The starting design is a 93-residue minibinder that meets a peroxiredoxin from Burkholderiales with three helices and a loop. Every structure and outcome described here is computed, and none rests on a binding measurement.

Target sequence: MVTATRLGKPYCVEIGNGRSVVRSDTHKDGQGGDAGMRPHELLESALAACVCMSIDLAARRAGVTLPACTADVAVDRLDHETGFDIALRFAAPLSHAQQTLVRDAVQASPVARTLGKPIRVRPATIVSG

Starting binder sequence: HLSPEEQEKQALFKEEKKELYENSQRRMVMIMGRLGIKLSKEDQAEVMRKFKAILDKKMDKFAKDDKNDEDELDNDLAKILRKLIEEENKKNN

In silico complex, binder last:
């Protein structure tokens, strides 16, 4: 669970889970800034991070060494669906076995599986003091 | 002469332009892969040259628009990039 708190100026928020803190911001209606990633970039970041971790886990379990990996993730908003594009770059070419391991690890990513299901944003509960 | 607020805003958008351009180069590779399109390095450079001209104009408009929305800008730029890739591909096929 995370908590987002306004920092007074539109639209910067501080987001924390009690151990770590990040900032989010955007430009809208002539206001805002770049004090942190935009909200959809946080969503892309969740998938990018999870994919990297899933590849590392799969490689360690298989006793396989992989070259350094960089993951790019971009949201693709279409009329009837939202897609997430994933590009993986490795510092050296992969063998066929390494490629299969990596593809399977991406498919097993918990965040990728979560995003691949029907998603419902339920009505907010308003709590007053 | 720009006010302090206008100078800060201009500096922020200059860096954002650079980041958007660099991210769009990587995004082009994703789009080509998804669409099954293969462009030569020369054709990729032509796509990016056309995209940069459009990015510069849209960012200049974005900086002056009191109704701007960064998410709308990002979506528009992604659609434009896809269209430019498809157009360049048709020239060679």
């Amino acid at each position: 669970m995370v908590t987002a708190t306004r920092l007074g100026k539109p639209y910067c928020v501080e987001i924390g889970n009690g151990r770590s803190v990040v900032r989010s911001d955007t430009h809208k209606d002539g206001q805002g800034g770049d004090a942190g990633m935009r909200p959809h970039e946080l969503l892309e970041s969740a998938l990018a991070a999870c994919v990297c971790m899933s590849i590392d886990l799969a490689a360690r379990r298989a006793g396989v060494t992989l070259p350094a990996c960089t993951a790019d993730v971009a949201v693709d908003r279409l009329d009837h669906e939202t897609g997430f594009d994933i590009a993986l770059r490795f510092a050296a070419p992969l063998s066929h076995a390494q490629q299969t391991l990596v593809r399977d690890a991406v498919q097993a990513s918990p965040v990728a599986r979560t995003l691949g299901k029907p998603i419902r944003v339920r009505p907010a509960t308003i709590v007053s003091g | 002469h720009l006010s302090p607020e206008e100078q800060e805003k201009q500096a922020l958008f200059k860096e954002e332009k650079k980041e958007l351009y660099e991210n769009s180069q990587r995004r082009m590779v994703m789009i080509m892969g998804r669409l099954g399109i293969k462009l030569s390095k020369e054709d990729q450079a032509e796509v990016m040259r056309k995209f940069k001209a459009i990015l510069d104009k849209k960012m200049d408009k974005f900086a002056k628009d009191d109704k701007n929305d960064e998410d709308e800008l990002d979506n528009d730029l992604a659609k434009i990039l896809r269209k430019l890739i498809e157009e360049e591909n048709k020239k060679n096929n």

Binder helix 1 lies against the target's strands. There Met30 rests on target Asp72, Val73, Ala74, Asp85 and Ala87, while binder Arg26 and Arg34 form salt bridges to target aspartates. At a second patch, binder Phe13, Phe62 and Glu70 gather around target His27, and the binder loop carrying Asn68 and Asp69 follows target Lys28 to Gly30. Acidic residues on helix 3 face target Arg38 and His40.

## Trial 1: D74E and N75D

Together, these helix 3 substitutions are predicted to be harmless but no help, so the start remains the running best. Glu74 keeps the salt bridge to target Arg38 and hydrogen bonds to His40, but its extra length brings it near the like charge of Glu41. Asp75 turns a glancing contact with target Arg77 into a salt bridge, while binder Phe13 loses its packing against His27. Gains and losses may cancel.

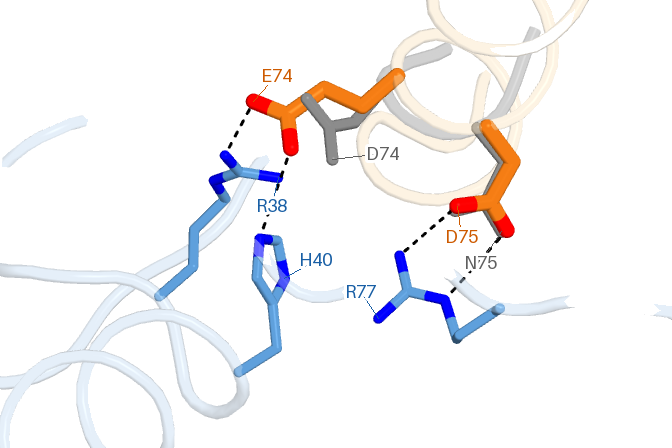
D74E and N75D beside target Arg38, His40 and Arg77, with old side chains gray, new ones orange and target residues blue. The close-ups each come from a single predicted structure, whose polar contacts are dashed; the text follows the consensus of the predictions, so the two can differ.

## Trial 2: N75H

N75H scores level with the running best and is not kept. The histidine ring lies against target Arg77, which the asparagine only grazed, but that added contact apparently counts for little.

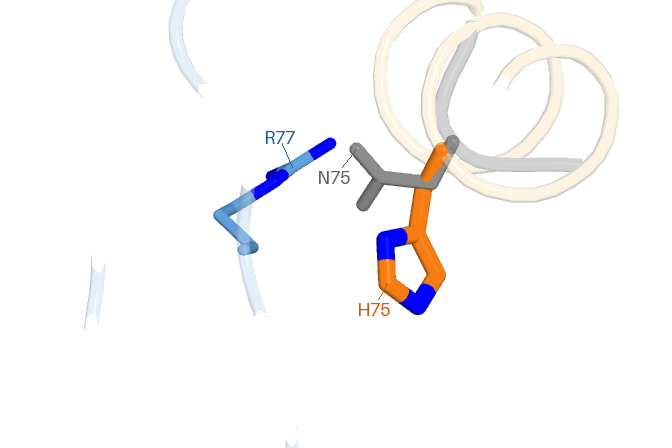
N75H next to target Arg77.

## Trial 3: M30I and D66P

With M30I in helix 1 and D66P in the loop, predicted binding is weaker. Met30 had spread across the target's strands, whereas Asp66 only brushed target Asp29 and Gly30. The variant cannot be placed reliably, so its new contacts are unknown. A branched isoleucine might fit the strands poorly, and proline might restrict the loop backbone, but this pair cannot separate the two.

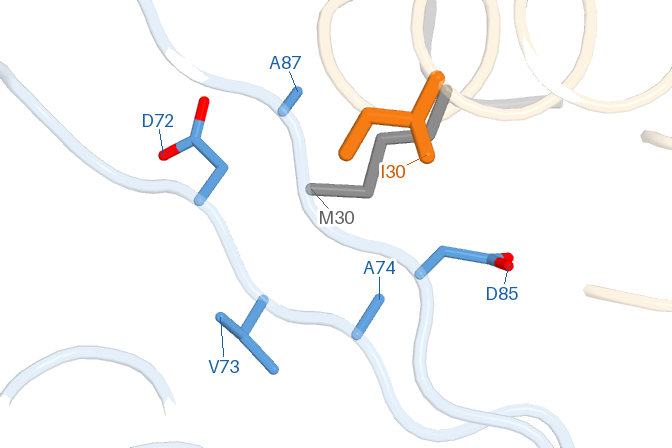
M30I with target Asp72, Val73, Ala74, Asp85 and Ala87.

## Trial 4: E19R

E19R, in helix 1, scores far above the start and becomes the running best. Glu19 had no consistent target contact, Arg19 only just reaches target Glu41, and binder Phe13 slips off target His27, so direct contacts do not explain a gain this large. One possibility is longer-range electrostatics: a positive charge should suit the neighborhood of target Glu41 and Asp34 better than a negative one.

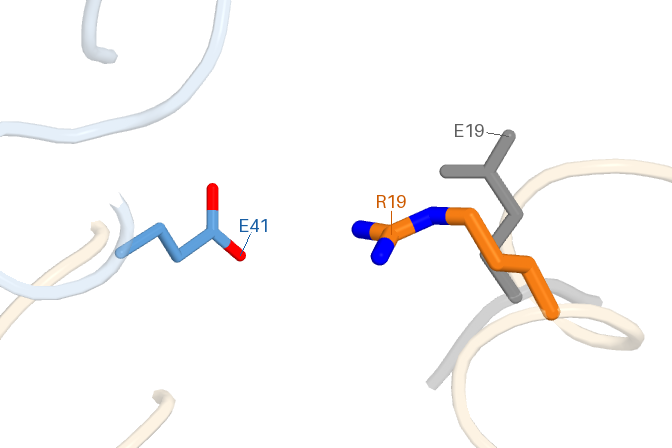
E19R and target Glu41.

## Trial 5: M30K

M30K is predicted to be very harmful, and no dependable bound arrangement emerges. Lysine is long and unbranched like methionine, but it brings a charge to a spot that includes target Val73, Ala74 and Ala87. Stripping water from that charge probably costs more than the nearby target aspartates repay.

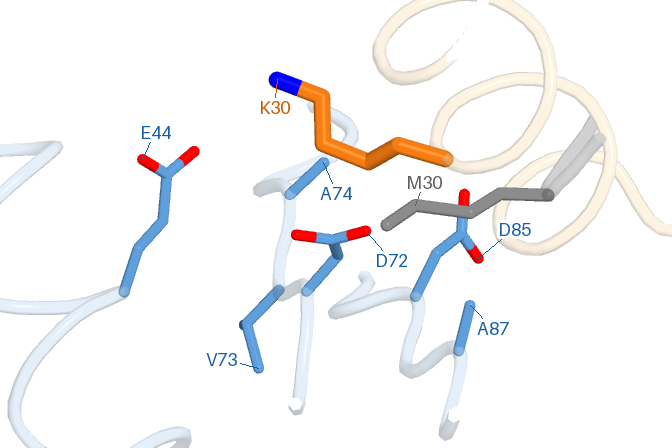
M30K laid onto the earlier design's pose, among target Glu44, Asp72, Val73, Ala74, Asp85 and Ala87.

## Trial 6: M30Y and R34H

Combining M30Y and R34H in helix 1 makes predicted binding much weaker and leaves the binder's position uncertain. A rigid tyrosine ring may not fit where methionine lay, and the shorter, mostly neutral histidine is unlikely to replace the salt bridges from Arg34 to target Asp76 and Asp85. Either change could be responsible.

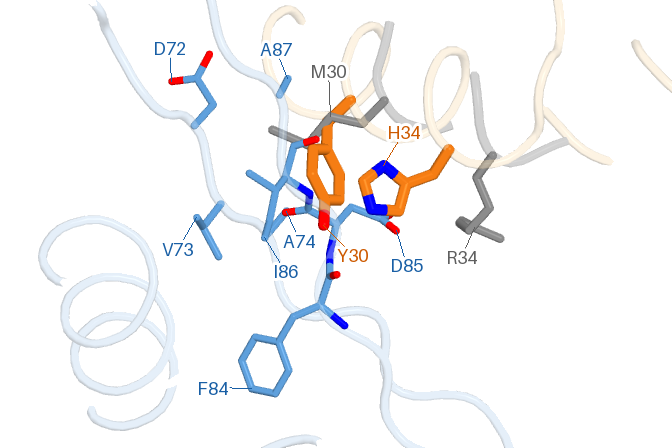
M30Y and R34H superimposed on the earlier design's pose, with target Asp72 to Ala74 and Phe84 to Ala87.

## Trial 7: D69N and N75F

The variant with D69N in the loop and N75F in helix 3 scores far below the running best. Beforehand, Asp69 formed a salt bridge with target Lys28 and Asn75 leaned on target Arg77; afterwards there is no trustworthy complex to inspect. Asparagine keeps roughly the shape of aspartate without its charge, so losing the bridge is a plausible cause, though the bulky phenylalanine could also contribute.

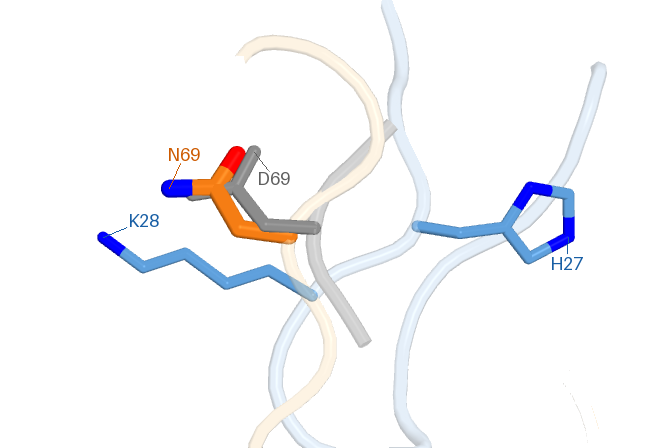
D69N near target His27 and Lys28.

## Trial 8: D69W and N75Y

D69W with N75Y is predicted to be strongly harmful, again without a well-defined binding position. Tryptophan cannot form the salt bridge to target Lys28, and tyrosine puts a large ring where Asn75 met target Arg77. Since histidine is tolerated at binder position 75, suspicion leans toward the loss of Asp69, but that change is never tested alone.

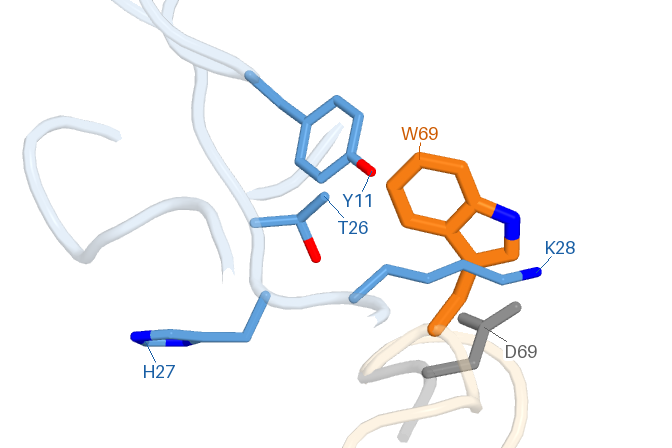
D69W with target Tyr11, Thr26, His27 and Lys28.

## Trial 9: E16I and D66K

Predicted binding is stronger with E16I in helix 1 and D66K in the loop, and both join E19R in the running best. Glu16 had no stable contact in the preceding best design, and Ile16 only skims target His27. Lys66 makes the same backbone hydrogen bond to target Gly30 that Asp66 made there.

The clearer changes are elsewhere: binder Phe13 returns to target His27, Leu12 settles against target Asp34, and Arg19 forms a salt bridge with that aspartate. Removing negative charge may help the binder settle against this target loop, although neither substitution can take the credit alone.

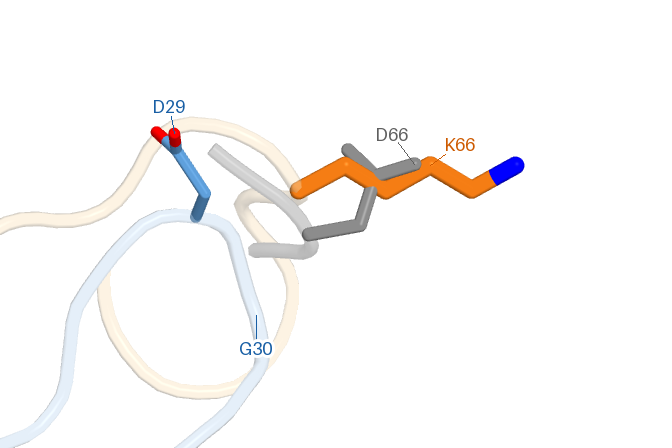
D66K alongside target Asp29 and Gly30.

## Trial 10: M30I and K67N

M30I paired with the loop substitution K67N scores below the running best. Ile30 still touches target Asp72, Asp85 and Ala87 but misses Val73 and Ala74. Binder Arg27 also loses contact with target Ala74, and Asn75 loses a hydrogen bond to the backbone of target Arg77. Position 67 is only marginally in contact with target Asp29 either way, so isoleucine's shorter reach is the likelier cause.

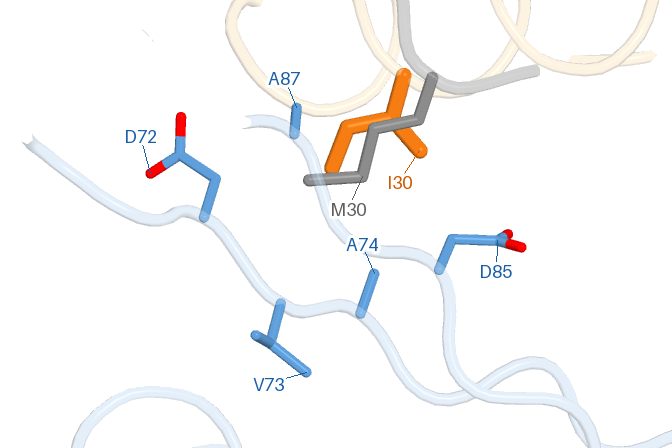
M30I against target strand residues Asp72, Val73, Ala74, Asp85 and Ala87.

## Trial 11: E70K

Reversing a helix 3 charge with E70K leaves predicted binding about the same, so Glu70 stays. Lysine preserves the backbone-to-backbone hydrogen bond with target His27 and the packing against His27 and Arg38. It gives up the Arg38 salt bridge and the other hydrogen bonds to His27, but turns repulsion from target Asp34 into a salt bridge. Lying between opposite target charges, this position seems able to use either partner.

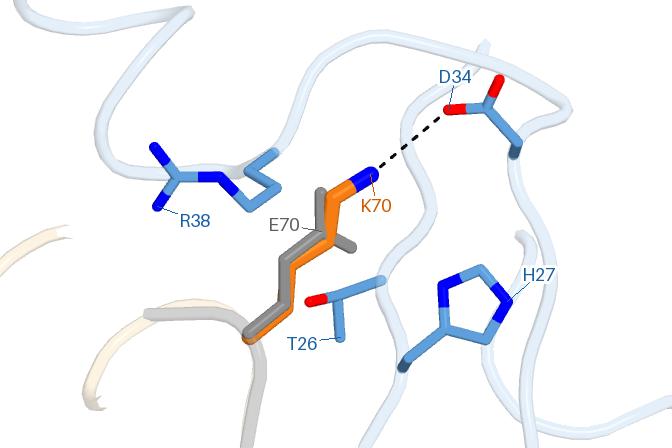
E70K among target Thr26, His27, Asp34 and Arg38.

## Trial 12: D74Q

D74Q, in helix 3, is predicted to be harmless, with no gain to carry forward. Glutamine still rests against target Arg38 but cannot form the aspartate's salt bridge. This suggests that binder position 74 does not need a negative charge.

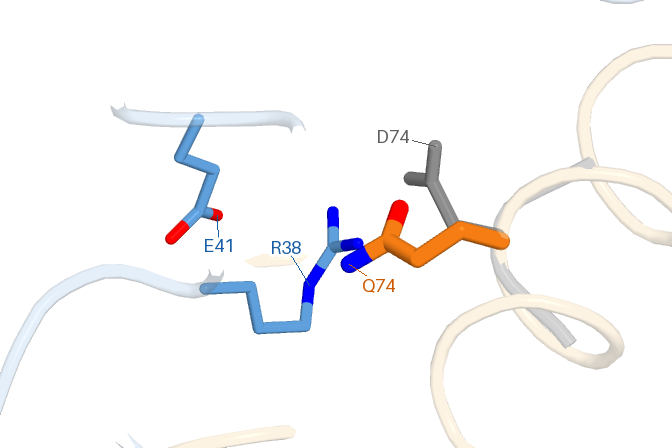
D74Q with target Arg38 and Glu41.

## Trial 13: K67N and N75D

K67N with N75D scores on a par with the running best, which stands. Loop position 67 remains at the fringe of target Asp29. Asp75 trades a hydrogen bond to the backbone of target Arg77 for a salt bridge, while binder Glu72 loses its own bridge to that arginine. In effect Arg77 changes partners, which may be why nothing is gained.

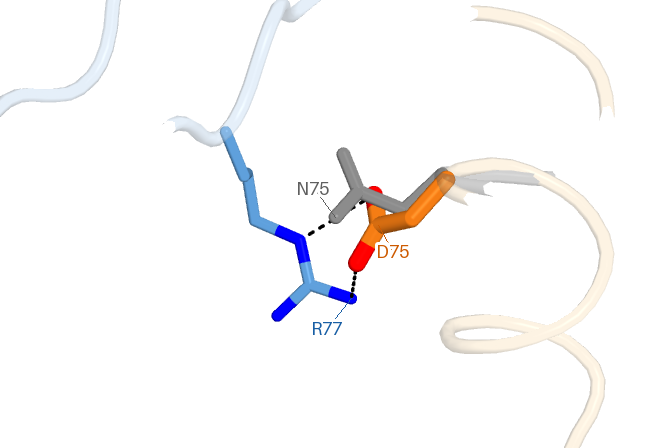
N75D beside target Arg77.

## Trial 14: E15R and D74Y

E15R in helix 1 and D74Y in helix 3 are together predicted to be helpful, and both enter the running best. Where Glu15 had no lasting contact, Arg15 forms a salt bridge with target Asp34. Tyr74 gives up the salt bridge to target Arg38 but stays against it, and aromatic rings generally pair well with arginine's flat, charged end.

Binder Leu12 also gains contact with target Gly33, and Asn68 picks up a hydrogen bond to target His27 as Glu70 loses one. The bond from Lys66 to target Gly30 disappears. The net benefit could come from either substitution or both.

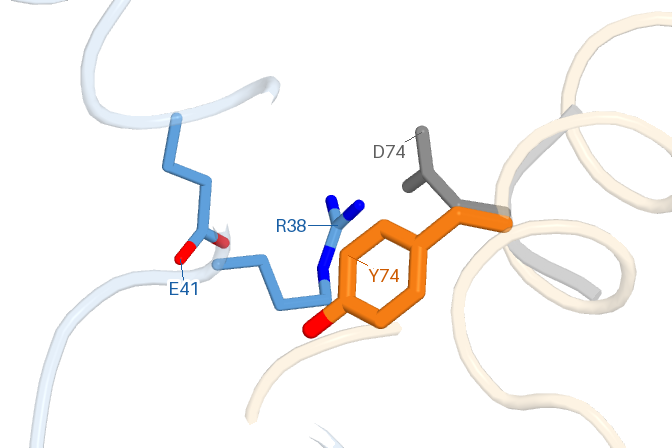
D74Y near target Arg38 and Glu41.

## Trial 15: E72D

Predicted binding is essentially unchanged by E72D in helix 3, and the glutamate is retained. The shorter aspartate loses the salt bridge to target Arg77 and hardly reaches it. That bridge appears dispensable, perhaps because binder Asp71 also pairs with Arg77.

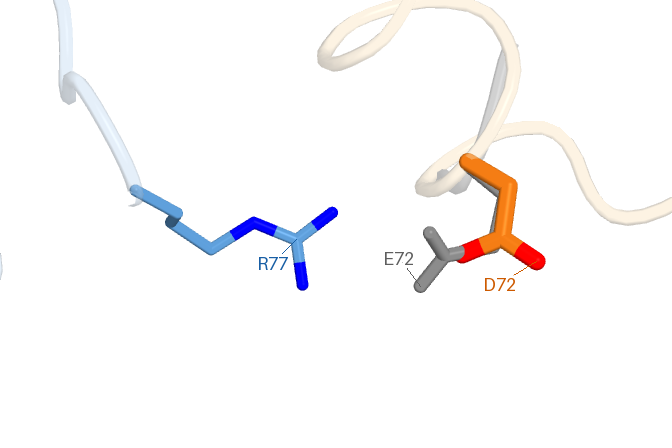
Binder substitution E72D and target Arg77.

## Trial 16: L12M and Y74E

L12M in helix 1 plus Y74E in helix 3 scores below the running best. Met12 covers the same target residues as leucine: His27, Gly33 and Asp34. Glu74 replaces the ring's packing with a salt bridge to target Arg38, but sits close to the negative Glu41. Binder Asp71 also loses its hydrogen bond to target His40, and Glu72 its bridge to Arg77. The contacts point toward Y74E, without excluding a cost from L12M.

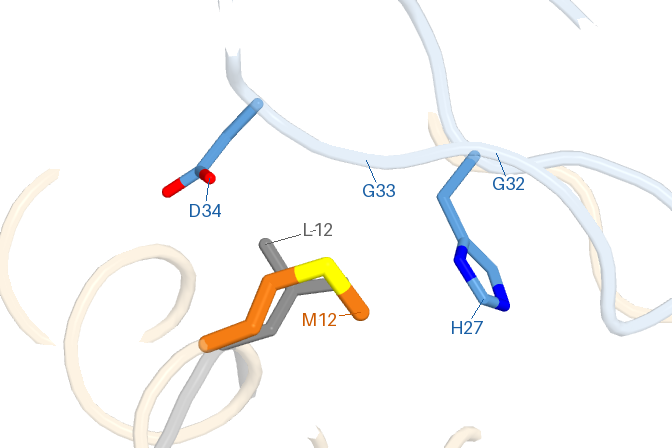
L12M with target His27, Gly32, Gly33 and Asp34.

## Trial 17: E70R and D71R

Placing E70R and D71R side by side in helix 3 makes predicted binding far weaker. Arg70 keeps the backbone-to-backbone bond with target His27 but brings a positive charge close to Arg38. Asp71 had bridged to target Arg38 and Arg77 and hydrogen bonded to His40; Arg71 loses these bonds and faces the like charges of Lys28 and Arg77. The binder loop's hydrogen bonds also rearrange, and Phe62 leaves target His27.

Because lysine at position 70 is tolerated in an earlier background, D71R is the stronger suspect, though the two arginines may compound each other.

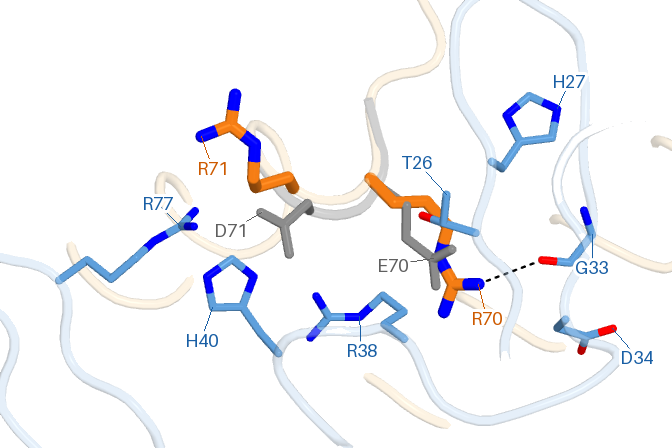
E70R and D71R amid target His27, Asp34, Arg38, His40 and Arg77.

## Trial 18: E70F

E70F is predicted to be harmful and is dropped. Phenylalanine lies against target Thr26, His27 and Arg38 and keeps the backbone-to-backbone bond with His27, but cannot make glutamate's side-chain hydrogen bond to that backbone. Nearby, binder Asp71 loses its bond to target His40 and Glu72 its bridge to Arg77. A rigid, nonpolar ring seems to suit this charged site less well than flexible glutamate or lysine.

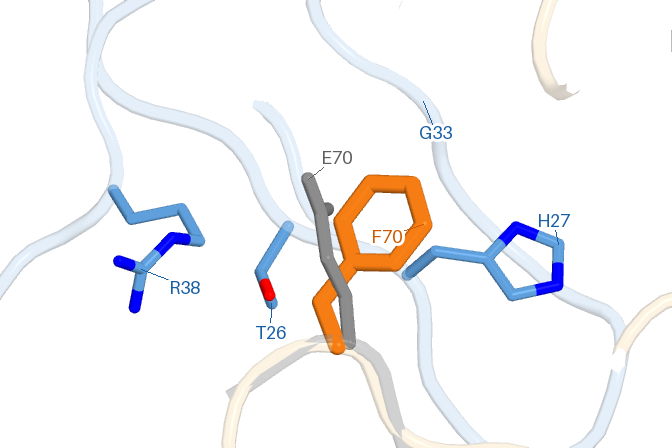
E70F beside target Thr26, His27, Gly33 and Arg38.

## The resulting design and what the target favors

The best design overall is that of trial 14. It carries E15R, E16I, E19R, D66K and D74Y, scores far above the start, and has a confidently predicted interface.

Final binder sequence: HLSPEEQEKQALFKRIKKRLYENSQRRMVMIMGRLGIKLSKEDQAEVMRKFKAILDKKMDKFAKDKKNDEDELYNDLAKILRKLIEEENKKNN

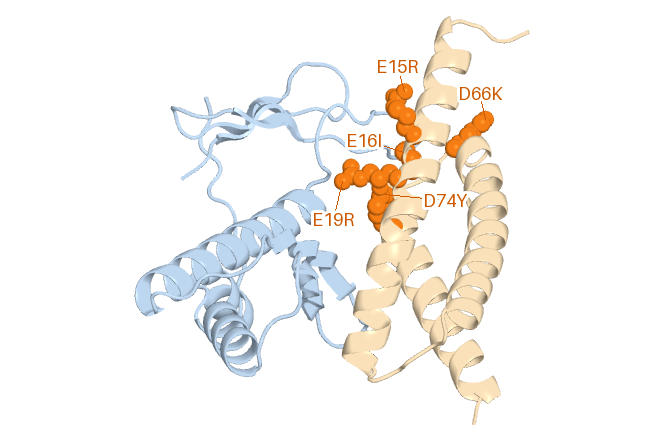
The whole final complex, with the target pale blue, the binder pale orange and side chains that differ from the start as orange spheres.

On the target's strands, the predictions favor a flexible, unbranched, nonpolar side chain at binder position 30. Every variant replacing Met30 scores lower, although only lysine is tested alone. Around it, Arg26 and Arg34 pair with target aspartates and Arg27 bonds to the target backbone, roles that are modelled but not individually tested.

Charge preferences are local. Near target Asp34 and Glu41, the predictions favor a helix 1 with fewer acids and more arginine, most clearly at position 19, with support from paired substitutions at 15 and 16. Facing target Lys28, Arg38 and Arg77, they favor keeping binder Asp69 and Asp71, again on paired evidence. Target His27 stays surrounded by binder Leu12, Phe13, Phe62 and a flexible, charged residue at 70. Tyrosine at 74 suits the best design, while extra salt bridges from 72, 74 or 75 appear to add little.

The predictions argue against lysine at position 30, and probably against branched or aromatic residues there too. They also disfavor phenylalanine at 70, arginines at both 70 and 71, and replacing Asp69 while putting a large aromatic ring at 75.